The target is a plasmid stabilization system protein from Gammaproteobacteria.

Target sequence: MRFEYSFAFRDQLHDRFYYLARHIGQIATQELLDSFIAGFEGRVNGHPESTPLCIEAADLGFTTYHDYVDPKLQLRAIYRFSESEGIVYPLLFLSTKQSIRQALIQYCLRQ

Starting binder sequence: MISKEEVKYYKEKFVKSLGLDVEVSDEIVEEALKIIREKKEKGEITSILQELFVFQDIIKEKLEEQS

Modelled complex:
Amino acid sequence: MRFEYSFAFRDQLHDRFYYLARHIGQIATQELLDSFIAGFEGRVNGHPESTPLCIEAADLGFTTYHDYVDPKLQLRAIYRFSESEGIVYPLLFLSTKQSIRQALIQYCLRQ
Amino acid sequence: MISKEEVKYYKEKFVKSLGLDVEVSDEIVEEALKIIREKKEKGEITSILQELFVFQDIIKEKLEEQS
């Protein structure tokens, strides 16, 4: 399974790193965020449609977006899967406290 | 192949975050991204987060070579 991360996802991940690093240090932050990515890719690899559909995306007309949540880390990835390409497209990296709707609107306006 | 859009995005987002006093050319960014692709193909980079940090380290190294 291939993963092609959006620029928005990469930007959000980078911002989160610097935010967390101020509180728990760079090493702990890298371990935490790498653990999230590994868990996300592990869950989605082979079973990309096993996660819930993203309700907020469906409300905006995007009915195939999925919502992966790590409840221990309180982090999430909003992604879509292209079966024909065999590619997972992680679109947004968010905390569970962030508005998915607002993040999606901002993401769509930058397309 | 490294797209012009990818070069522009990395320059605006990940090079600027380094807070460098020297402007980094598009050519340097493109070269760094090519090195990243090669390292990914060799299995030397295994996560998207590692990719971002290795990119920033390569940029710093290339600027030191210019001094």

All structures here were predicted, and every statement about binding was computed from them rather than measured.

The first mutant, I48A in the binder's third helix, would be expected to bind more weakly than the starting design, our baseline. I48 had packed against the target's Y5, R10 and I37, whereas the mutant could not be placed on the target with confidence. Alanine was probably too small to fill that space.

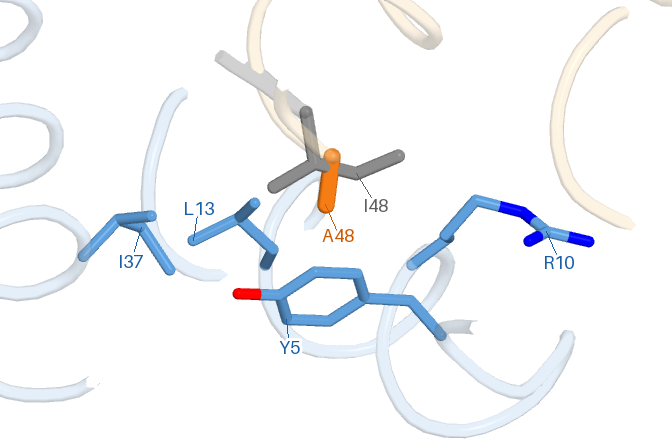
I48A beside the target's Y5, R10, L13 and I37, with the old side chain in gray, the new one in orange and target residues in blue. These views use one predicted model apiece and draw its polar contacts as dashes; some don't hold up in repeat predictions, and the text doesn't count them.

L49I, at the next position, was predicted to associate less readily than the baseline. The leucine had rested on the target's L13, Q30 and L33, and with isoleucine no reliable binding mode emerged. These residues are the same size but branch at different carbons, suggesting that shape mattered here.

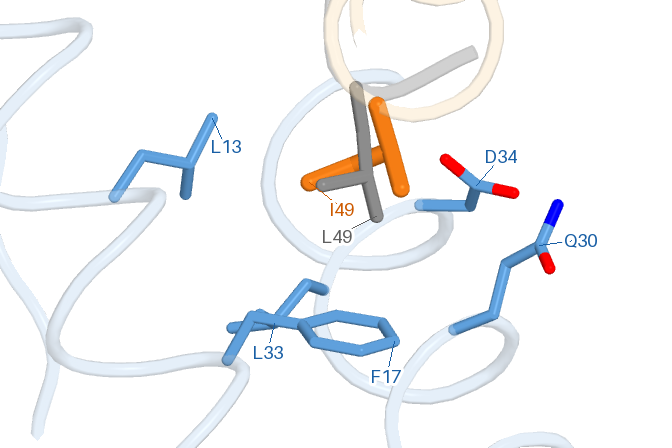
L49I with the target's L13, F17, Q30, L33 and D34.

With Y10E, in the binder's first helix, the modelled interaction was disfavoured. The tyrosine had formed a hydrogen bond to the target's R10. Glutamate might in principle pair with arginine, but the complex became uncertain, perhaps because the shorter side chain lacked the ring's reach and bulk.

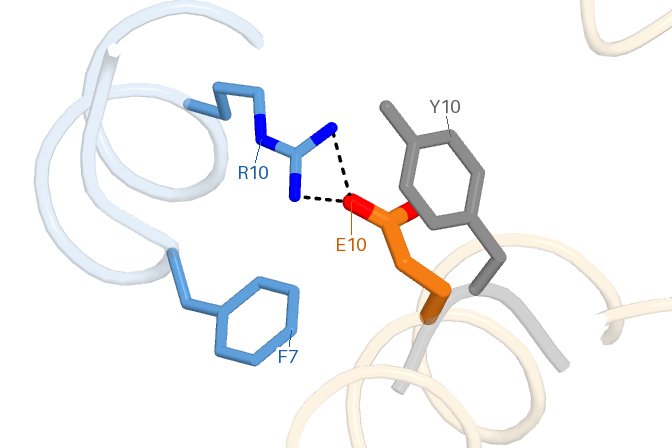
Y10E with the target's F7 and R10.

One would expect E5M, also in the first helix, to bind about as tightly as the baseline. Neither glutamate nor methionine kept a steady contact with the target, which probably explained the indifference. The mutation was not kept.

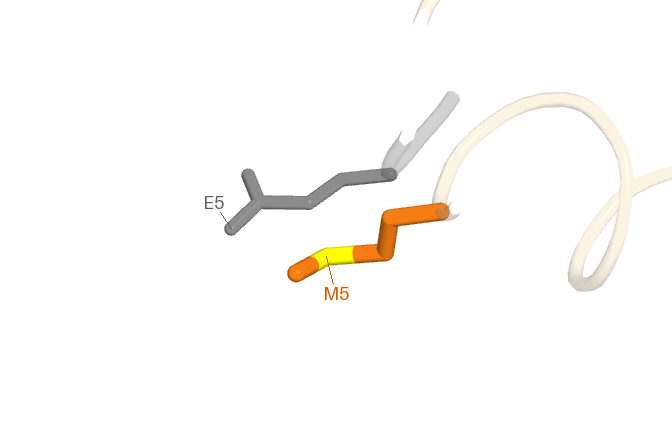
E5M, with no target residue close enough to be drawn.

The L49A mutant was computed to associate less readily than the baseline. Alanine removed most of the side chain that had met the target's L13, Q30 and L33, and no dependable complex was found. Together with L49I, this suggested that the position needed both the bulk and the shape of leucine.

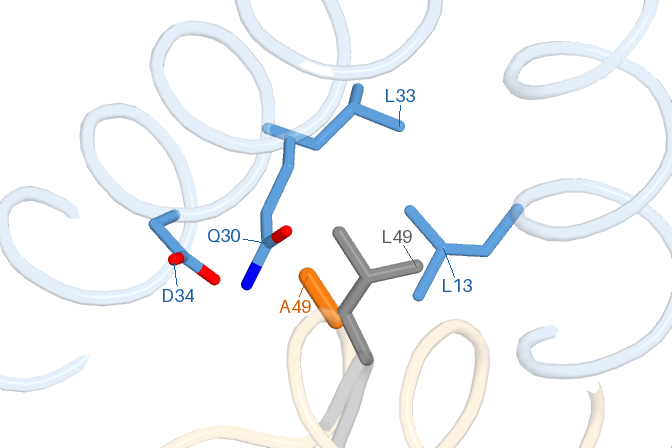
L49A with the target's L13, Q30, L33 and D34.

Under S47R, in the loop before the binder's third helix, predicted binding was essentially unaffected. A hydrogen bond to the target's D34 became a salt bridge. Nearby packing shifted, and binder Q56 lost its hydrogen bond to target H14. An exposed salt bridge often gains little, since both charges must shed water. Serine stayed.

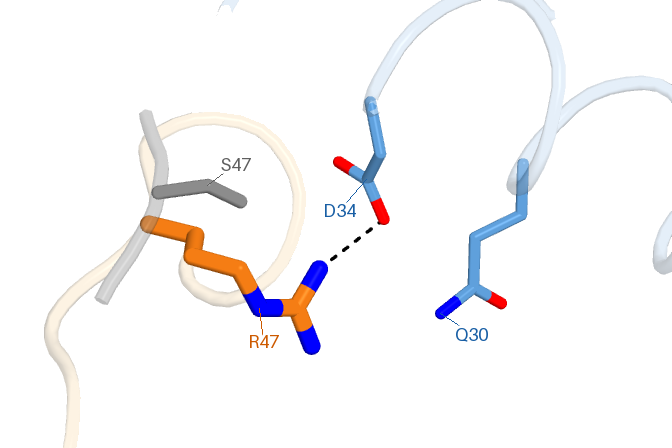
S47R with the target's Q30 and D34.

S17A, in the first helix, was expected to hold the target about as tightly as the baseline. Serine had hydrogen-bonded to the target's H14, which alanine only grazed. That bond apparently contributed little, and the baseline remained unchanged.

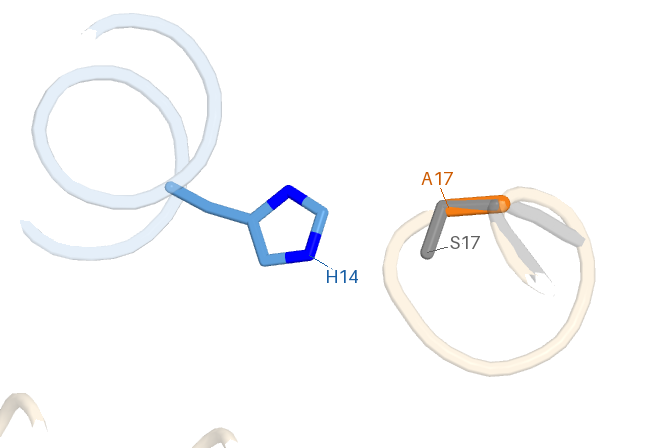
S17A with the target's H14.

For F14N, in the same helix, the prediction was poorer association than the baseline. The phenylalanine had lain against the target's R10, D11 and H14, while the mutant had no trustworthy placement. A small polar amide was probably a poor substitute for that nonpolar surface.

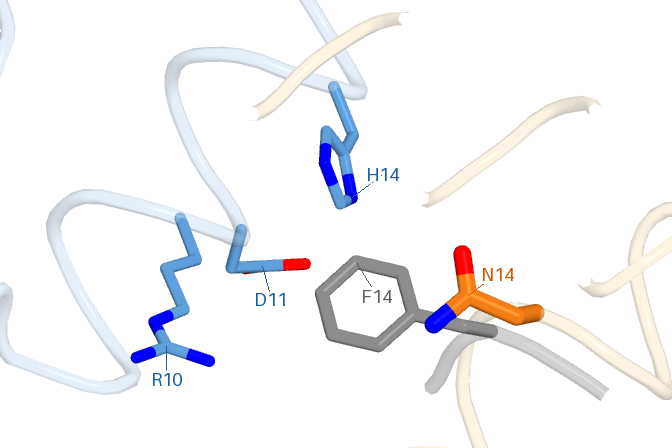
F14N with the target's R10, D11 and H14.

With Y9F, again in the first helix, the computed interaction was strongly favoured. Tyrosine had packed on the target's F7 and hydrogen-bonded to its backbone. Phenylalanine gave up that bond but packed against R10 and D11 as well as F7. Elsewhere, binder E6 gained a salt bridge to target R10, and binder Q56 lost its hydrogen bonds to target H14 and Y18. Removing the hydroxyl may have freed the ring to settle more snugly. This mutant became the baseline.

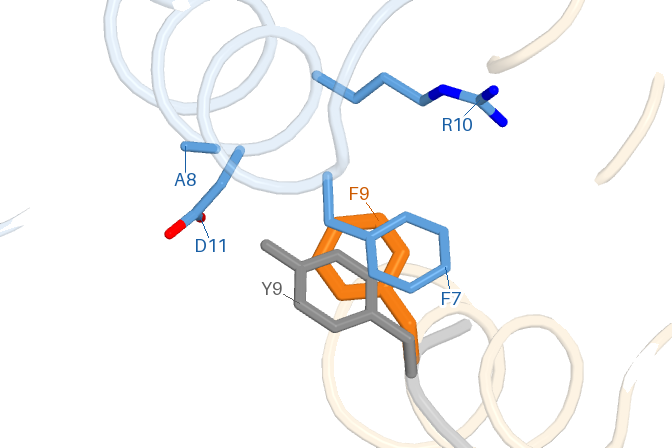
Y9F with the target's F7, A8, R10 and D11.

One would expect F14I to bind more tightly than this new baseline. Phenylalanine had touched the target's R10 and H14, and isoleucine kept only H14. However, binder S17 regained its hydrogen bond to H14, and binder E51 its salt bridge to R10. Unlike asparagine, isoleucine kept the position nonpolar, and its smaller size may have let its neighbours fit better. F14I was carried forward.

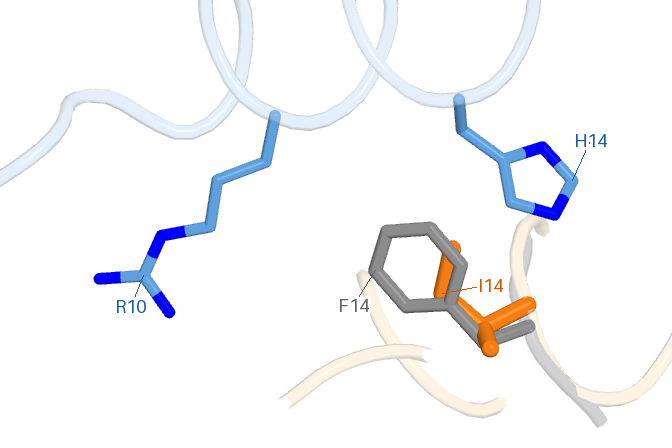
F14I with the target's R10 and H14.

The K13Y mutant, altered in the first helix, was predicted to associate less readily than the baseline. Lysine had packed on the target's D11 and formed salt bridges with D11 and D15; tyrosine packed on H14 instead. Binder K16 took over the salt bridges, but binder I14 and S17 lost their contacts with H14. The ring may have displaced useful neighbours while removing a well-placed charge.

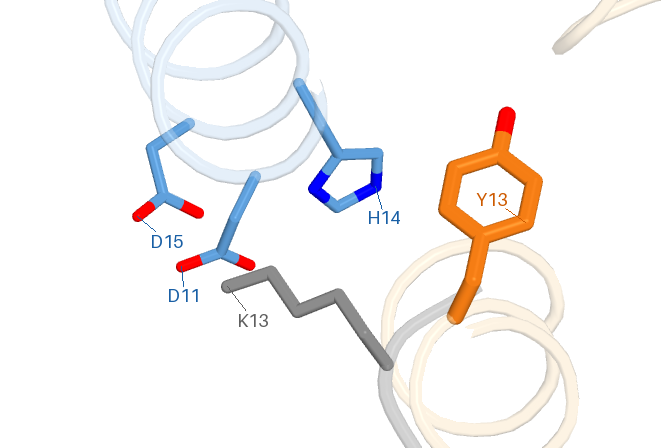
K13Y with the target's D11, H14 and D15.

When L49I was made on the current baseline, the modelled interaction was strongly disfavoured. Isoleucine retained leucine's contacts with the target's L13, L33 and D34 but lost Q30, while binder I48 gained a contact with L13. These small shifts did not fully explain so large a drop. Isoleucine's branch near the backbone, which suits helices less well, may have contributed.

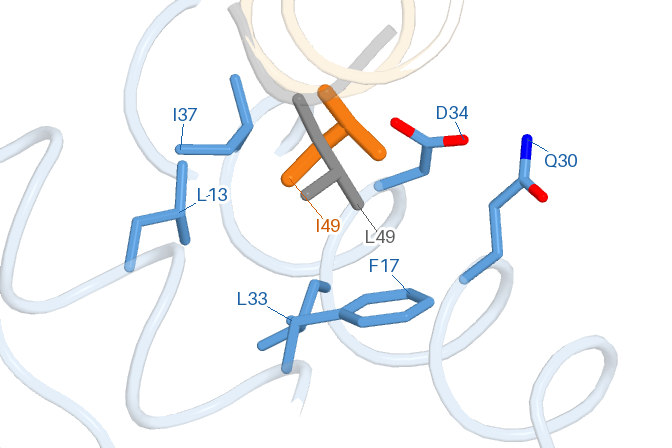
L49I with the target's L13, F17, Q30, L33, D34 and I37.

I48Y was expected to bind far more weakly than the baseline. Isoleucine's packing on the target's Y5, R10 and I37 gave way to a complex that could not be modelled with confidence. Since alanine had also done poorly, the site seemed to need a medium-sized nonpolar side chain, with tyrosine probably too bulky.

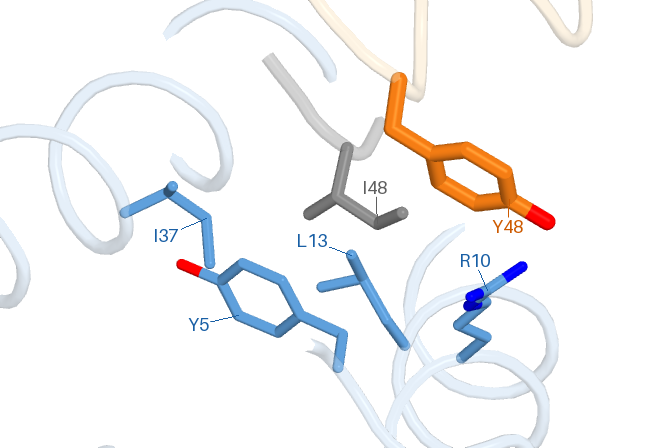
I48Y with the target's Y5, R10, L13 and I37.

F53L, in the third helix, was computed to associate more readily than the baseline. Phenylalanine had packed only on the target's F17. Leucine reached both F17 and Q30, and binder L49 now also touched F17. The smaller side chain plausibly allowed the helix to sit closer, and the mutation was kept.

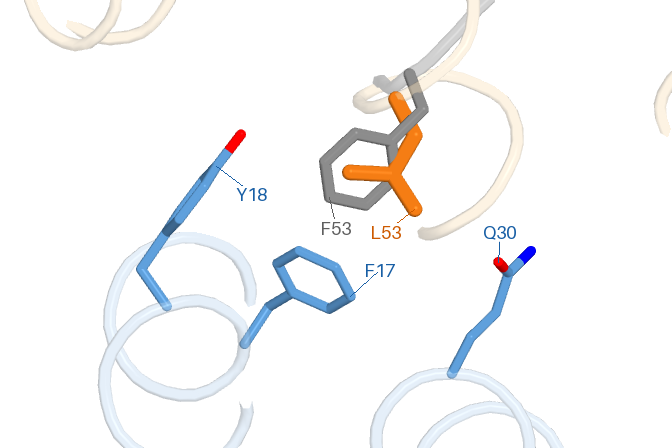
F53L with the target's F17, Y18 and Q30.

Under Q56E, further along that helix, the predicted interaction was favoured. In the baseline, glutamine was again hydrogen-bonding to the target's H14 and Y18. Glutamate kept both bonds and added packing on Y18, although binder K13 came near the like-charged target R110. A carboxylate is a stronger hydrogen-bond acceptor than an amide, which could explain the gain. Q56E joined the baseline.

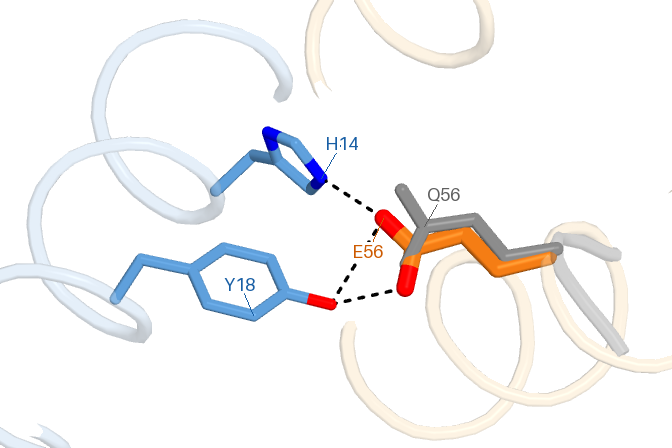
Q56E with the target's H14 and Y18.

One would expect L52A, also in the third helix, to bind more weakly than the baseline. Leucine had packed on the target's R10 and H14, whereas alanine scarcely reached H14. Binder Y10 also lost its hydrogen bond to R10, and binder I48 its contact with target I37. The leucine thus appeared to support the surrounding interface as well.

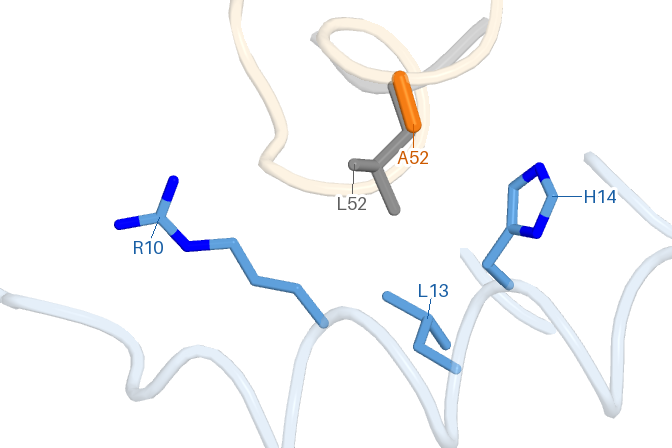
L52A with the target's R10, L13 and H14.

The reversion L53F was predicted to associate less readily than the baseline. Phenylalanine kept the contact with the target's F17 but exchanged Q30 for Y18. Binder L49 lost its packing on F17, and binder E56 its packing on Y18. Regained polar contacts, from binder K13 to target D15 and binder S17 to target H14, apparently did not compensate. The ring again seemed to crowd its neighbours, and leucine stayed.

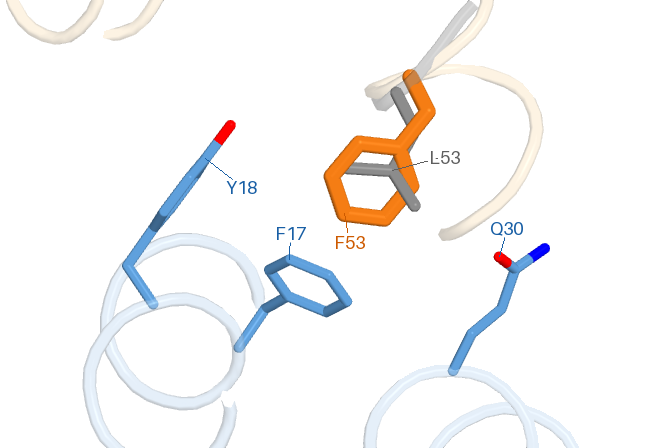
L53F with the target's F17, Y18 and Q30.

The best design overall therefore carried Y9F, F14I, F53L and Q56E. It was predicted to bind far better than the starting design, with a confidently modelled interface.

Final binder sequence: MISKEEVKFYKEKIVKSLGLDVEVSDEIVEEALKIIREKKEKGEITSILQELLVFEDIIKEKLEEQS

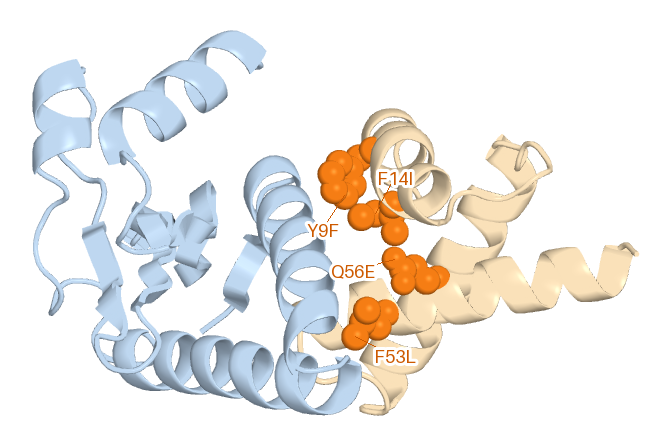
The whole final complex, with the target in pale blue, the binder in pale orange and the side chains that differ from the start as orange spheres.

For this target, the predictions favoured well-fitted aliphatic side chains along the binder's third helix. Position 48 preferred isoleucine against the target's Y5, R10 and I37, and position 49 preferred leucine against L13, F17, Q30, L33 and D34. Leucine also suited position 52, against R10 and H14, and position 53, against F17 and Q30. Glutamate at position 56 was the preferred partner for the target's H14 and Y18.

On the binder's first helix, the predictions favoured phenylalanine at position 9, over the target's F7, R10 and D11, and tyrosine at position 10, bonded to R10. They also favoured lysine at position 13, paired with target D11, and isoleucine at position 14, against target H14. The mutations tried at binder positions 5, 17 and 47 made little difference.

The changes to avoid, by these predictions, were alanine at binder positions 48, 49 or 52, isoleucine at 49, aromatic rings at 13, 48 or 53, glutamate at 10 and asparagine at 14. Overall, the models rewarded a close nonpolar fit more consistently than extra bulk or an added salt bridge.